Mutating a helical minibinder against MraZ

The target was the transcriptional regulator MraZ from a Clostridiaceae bacterium. Its binding site was a largely helical surface, with a hydrophobic patch that also drew on strand residues and had charged side chains around it.

Target sequence: MFYGEFQHTVDPKGRIIIPAAFRDELKSKFMVTKGLEGCLFIFSMPKWDSLVEKIETLPLSNNKAREFSRFFFSSAAQCELDKHSRILVPQDLRSHAGLEKDISIVGVGNRVEVWNKDRWKEYMDGESLSPESLSDTFALLGI

Starting binder, 63 residues in three helices: SAKRERDARDFLELLPVVIKDLPPEKARAAYEAFAREIRRAEPKDFFRVLMKYMDIADVLRAQ

Computed backbone of the complex, before any changes:
Amino acid sequence: MFYGEFQHTVDPKGRIIIPAAFRDELKSKFMVTKGLEGCLFIFSMPKWDSLVEKIETLPLSNNKAREFSRFFFSSAAQCELDKHSRILVPQDLRSHAGLEKDISIVGVGNRVEVWNKDRWKEYMDGESLSPESLSDTFALLGI
Amino acid sequence: SAKRERDARDFLELLPVVIKDLPPEKARAAYEAFAREIRRAEPKDFFRVLMKYMDIADVLRAQ
Repeated sequence: MFYGEFQHTVDPKGRIIIPAAFRDELKSKFMVTKGLEGCLFIFSMPKWDSLVEKIETLPLSNNKAREFSRFFFSSAAQCELDKHSRILVPQDLRSHAGLEKDISIVGVGNRVEVWNKDRWKEYMDGESLSPESLSDTFALLGI
Repeated sequence: SAKRERDARDFLELLPVVIKDLPPEKARAAYEAFAREIRRAEPKDFFRVLMKYMDIADVLRAQ
């Protein structure tokens, strides 16, 4: 369970610190992928294995199932914490998420997300969280 | 448009495969909510909606 928001930067070599709050569950090795809305997703190995199992159940005859697989798997990278609790983010992933300097690292339940700080602010200030969508979700979950 | 309808149909086929292990009432409720959200979403958001309901299915499995 990942929660909280942390502000950090990308260093000149393309490294980011992993917030201490996330390190126990992420462990030393974890998966980083392209994220939806132009961020990165970070999965613990167990959560990554769960995602892989779900995708493997999708019918390969469905074009959208293949597109989903290409999006997540083609640029996925296993990253390892260094002695200073940082990871080197591959260049193609940094380009996808616009990670150049200021970043927001957020826990969103089953995963961690890494955002360009300005993109995160714009996303949170937008109307992406519709009341109708949240109402349906709350009813489904029994809240 | 014809492309939007085709894309929506393709996405509506995916969630049932992921939720087939849920109790029938939960699976039906999850699918109906997913379908409503797909119908009102823009095509650029369809993968986000699918991933959202895959996550919701995990929560429902834990109940």

All structures and outcomes here were predicted by a model, and none was tested experimentally. Each trial put one mutation into the best design so far, which I call the template, and was compared with it. Mutated positions always belong to the binder.

The first trial was V to E at position 17, in helix 1, where valine rested against target T57. With this mutation in place, the binder was predicted to bind about as well as before. Glutamate kept the T57 contact, probably using its methylene groups while leaving the charge in solvent.

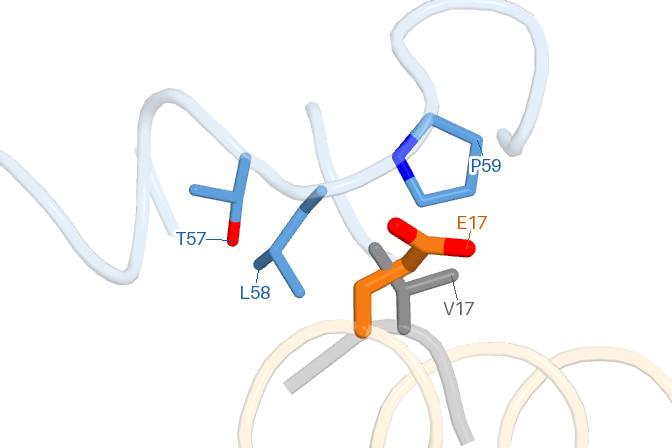
V to E at position 17, with the old side chain gray, the new one orange, and target T57, L58 and P59 blue. Only one of the repeated predictions is pictured each time, with dashes for its possible hydrogen bonds; a bond that most other predictions lack is treated as absent in the text.

Next came M to R at position 51, in helix 3, where methionine nestled against target L36, F41 and F72. Per the model, this lowered affinity sharply. Arginine could not be placed reliably, so its contacts were unknown, but burying a charge among those hydrophobic residues was a likely cost.

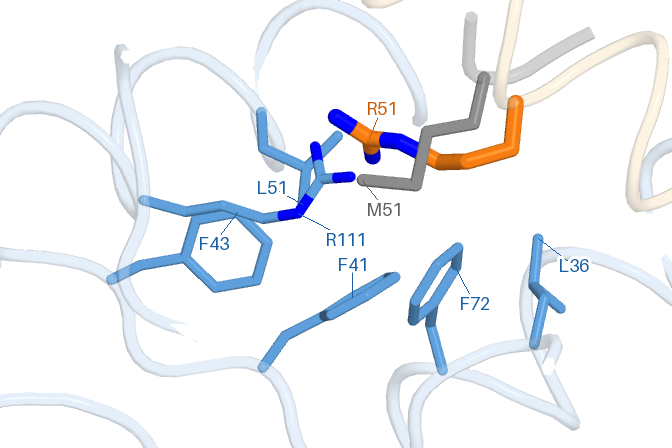
M to R at position 51, with target L36, F41, F72 and R111.

Trial 3 was R to N at position 36, in helix 2, whose arginine formed a salt bridge with target D136. The computed call on binding was essentially no change. Asparagine made no lasting contact with the target, suggesting that the bridge had contributed little.

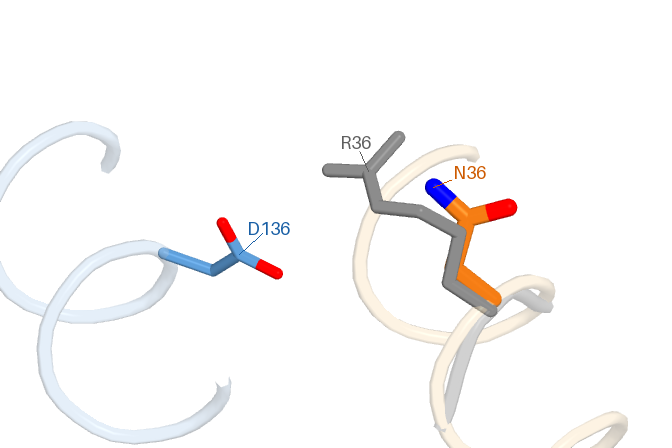
R to N at position 36, with target D136.

Trial 4 was M to F at position 51, again replacing the methionine that touched target L36, F41 and F72. Predicted binding improved, and this became the template. Phenylalanine kept those partners and also reached target F68 and R111. A broad, rigid ring probably filled this aromatic patch more completely than a flexible chain.

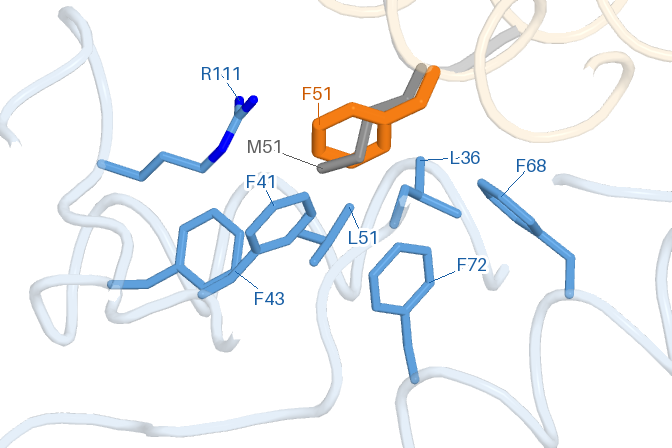
M to F at position 51, with target L36, F41, F68, F72 and R111.

Trial 5 was D to E at position 55, a turn further along helix 3, where aspartate paired with target R111. Introducing it was predicted to raise binding, so it was carried forward with F51. Glutamate made the same salt bridge, while the one between binder R40 and target D136 disappeared. The extra methylene may have allowed a more relaxed approach to R111, though the contacts alone did not explain the gain.

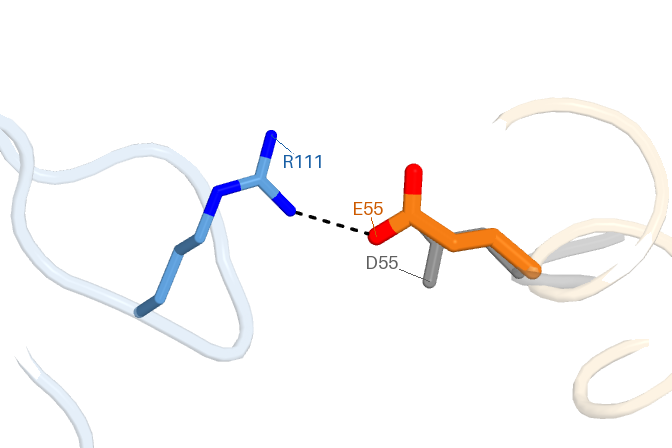
D to E at position 55, with target R111.

Trial 6 was F to I at position 51, whose ring lay against target L36, F41, F68, F72 and R111. When this went into the template, modelled binding declined steeply. Isoleucine reached only F68. Binder F47 picked up target L36, but binder M54 lost target F68, and target E37 lost its packing with binder R48 and had the like-charged binder D45 nearby. Hydrophobicity alone was apparently insufficient: a short, branched side chain could not span the patch.

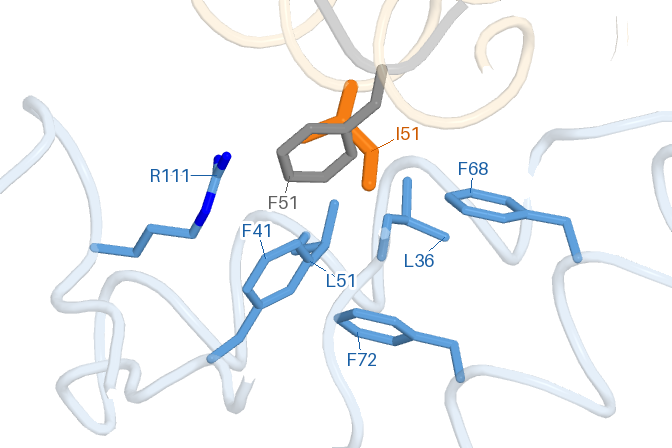
F to I at position 51, with target L36, F41, F68, F72 and R111.

Trial 7 was I to T at position 56, where isoleucine in helix 3 leaned on target L140. With threonine in place, expected binding was much the same, and the template was kept. Threonine touched target L140 and L141, and binder R40 regained its bridge to target D136. A smaller, partly polar side chain seemed adequate here.

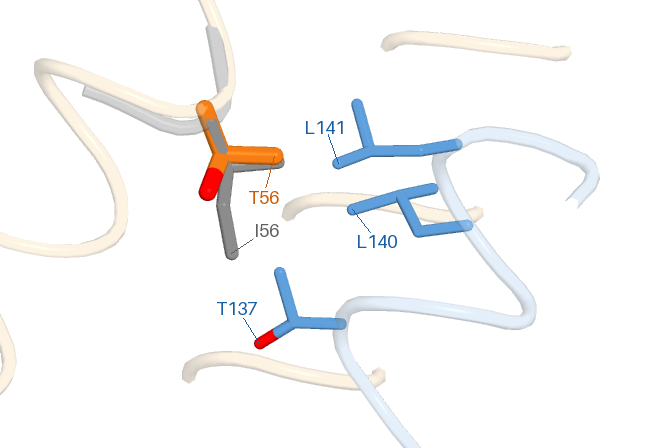
I to T at position 56, with target T137, L140 and L141.

Trial 8 was A to L at position 30, where alanine in helix 2 also sat against target L140. Per the model, the mutation lowered affinity. Leucine only grazed L140, which gained a contact with binder A33 and lost the one with binder I56. The added bulk may have disturbed a close fit that alanine allowed.

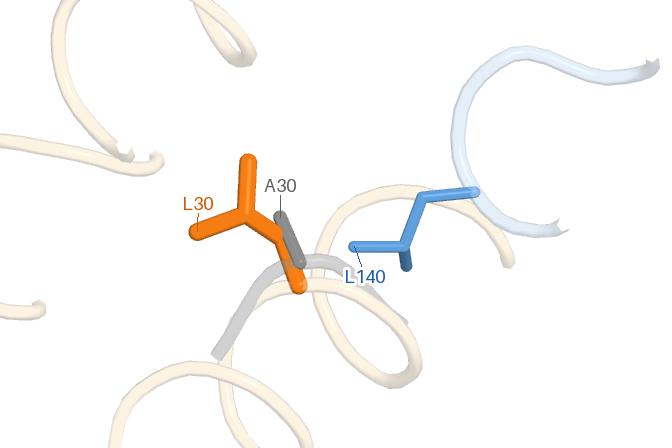
A to L at position 30, with target L140.

Trial 9 was L to V at position 14, where leucine in helix 1 fitted among target P59, N62, K64 and A65. The computed call on binding was a loss. Valine retained only N62, binder E13 lost its hydrogen bond to that residue, and binder V17 came off target T57. Leucine's reach probably helped seat this stretch of helix against the target loop.

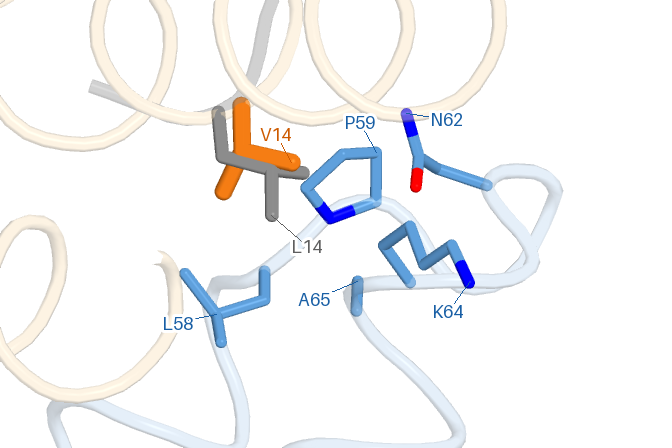
L to V at position 14, with target P59, N62, K64 and A65.

Trial 10 was F to Y at position 11, where the ring in helix 1 lay against target K64. Predicted binding remained comparable, so phenylalanine stayed. Tyrosine kept the K64 contact, binder F47 traded target E67 for L36 and F71, and binder R40 bridged to target D136. The added hydroxyl and these rearrangements apparently brought no net benefit.

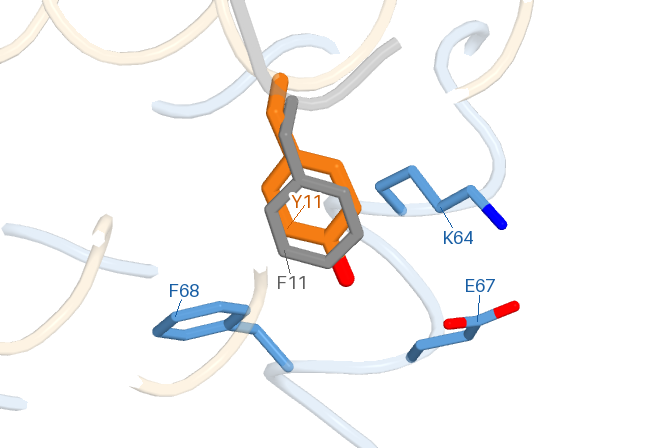
F to Y at position 11, with target K64, E67 and F68.

Trial 11 was M to Q at position 54, where methionine in helix 3 touched the target's K54 and F68. Introducing glutamine was predicted to lower binding greatly. It kept target K54 but lost F68. New contacts from binder V17, R40 and F47, to target L58, D136 and K64 respectively, did not compensate. Although similar in length, a polar amide was probably a poor substitute for a thioether beside an aromatic ring.

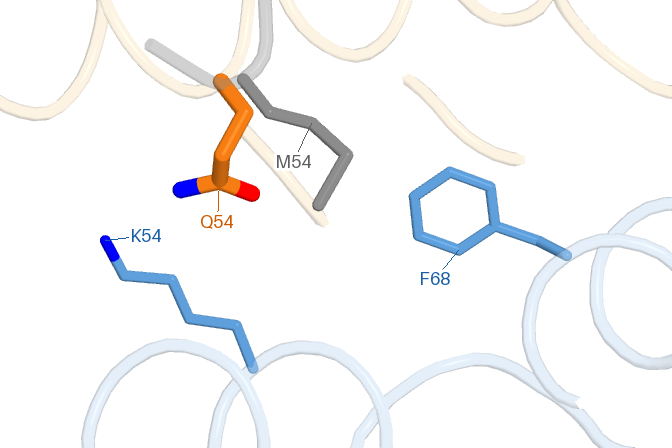
M to Q at position 54, with target K54 and F68.

Trial 12 was V to I at position 59, where valine near the end of helix 3 met target L141. When this went into the template, modelled binding held steady, and it was not retained. Isoleucine touched the same leucine, so its extra carbon seemed to find nothing more to do.

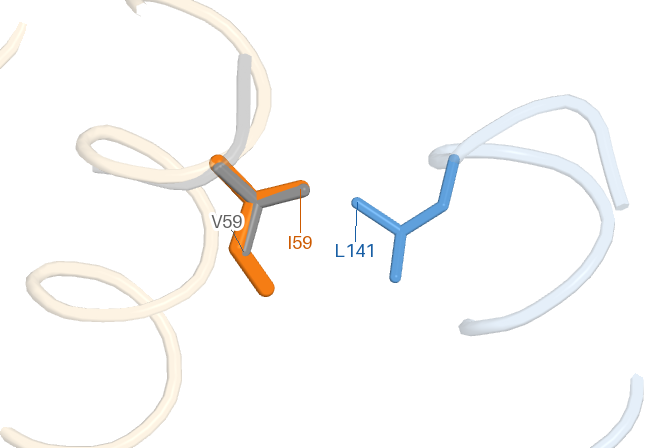
V to I at position 59, with target L141.

Trial 13 repeated R to N at position 36, now on the template carrying F51 and E55, where arginine still paired with target D136. With the mutation in place, the binder was predicted to bind about equally well, and arginine stayed. Asparagine again had no persistent target partner. Exposed salt bridges often add little because water competes for both charges, which may have applied here.

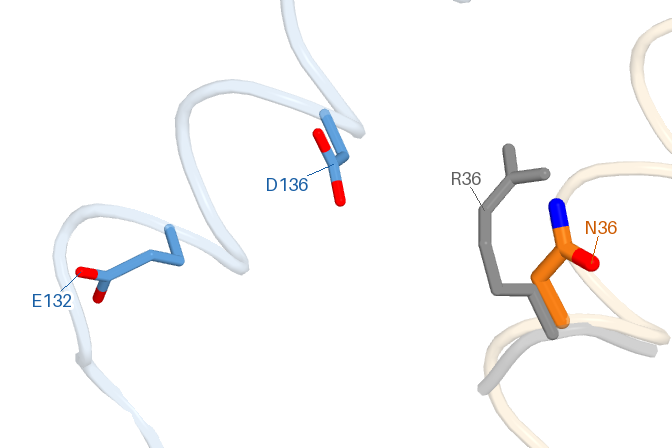
R to N at position 36, with target E132 and D136.

Trial 14 was D to G at position 7, where aspartate in helix 1 both lay against target K64 and formed a salt bridge with it. Per the model, affinity fell. Glycine made no stable target contact, and although binder K3 no longer sat near the like-charged K64, that relief was not enough. The lost bridge and glycine's tendency to loosen a helix could both have contributed.

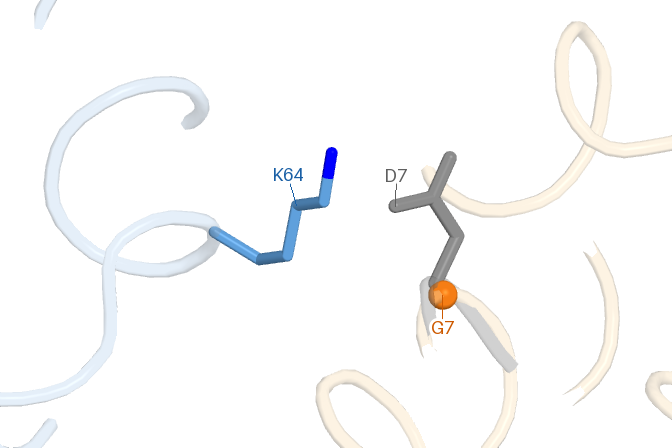
D to G at position 7, with target K64.

Trial 15 was A to S at position 29, where alanine in helix 2 just brushed target L140. The computed call on binding was no appreciable change, and the template stood. Serine made equally slight contact, probably too peripheral for its hydroxyl to matter.

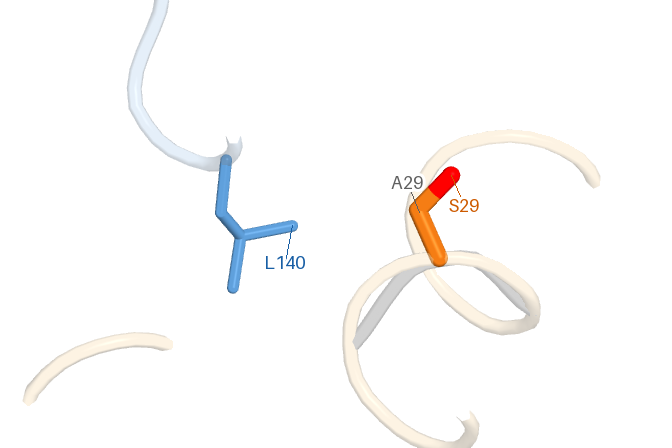
A to S at position 29, with target L140.

Trial 16 was F to L at position 11, replacing the ring that rested on target K64. Predicted binding improved greatly, and this became the template. Leucine still touched K64. Binder F47 now reached that lysine too, and binder D10 packed against target N62, while binder E13 lost its hydrogen bond there. Since tyrosine had behaved like phenylalanine, removing the bulky ring may have let the neighbours settle closer, though these modest shifts did not fully explain so large a gain.

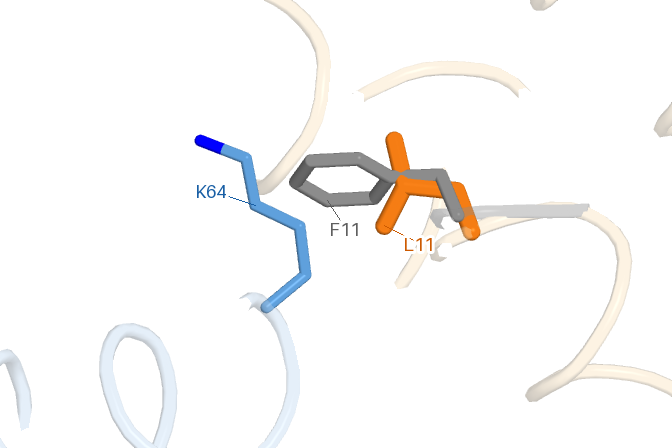
F to L at position 11, with target K64.

The best design overall combined F to L at position 11, M to F at position 51 and D to E at position 55. It was predicted to bind far better than the start, with a confidently modelled interface.

Final sequence: SAKRERDARDLLELLPVVIKDLPPEKARAAYEAFAREIRRAEPKDFFRVLFKYMEIADVLRAQ

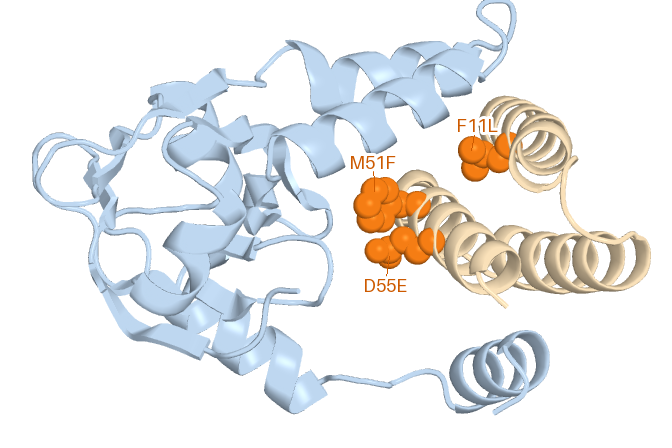
The whole final complex, with the target pale blue, the binder pale orange, and the mutated side chains L11, F51 and E55 as orange spheres.

For this target, the predictions favored an interface centred on binder helix 3. Position 51 did best with an aromatic ring spanning target L36, F41, F68 and F72, while nonpolar M54, alongside binder F47 and L50, covered target F68. Acidic side chains met the nearby positive charges, with glutamate preferred at position 55 opposite target R111, and binder D58 paired with target K54. In helix 1, the predictions favored leucine at positions 11 and 14 and aspartate at position 7, all gathered around target K64.

Positions 17, 29, 36, 56 and 59 tolerated the mutations tried. The things to avoid, by these predictions, were a positive charge or a short branched side chain at position 51, a polar amide at 54, extra bulk at 30, a shorter side chain at 14, glycine at 7, and an aromatic ring in place of leucine at 11.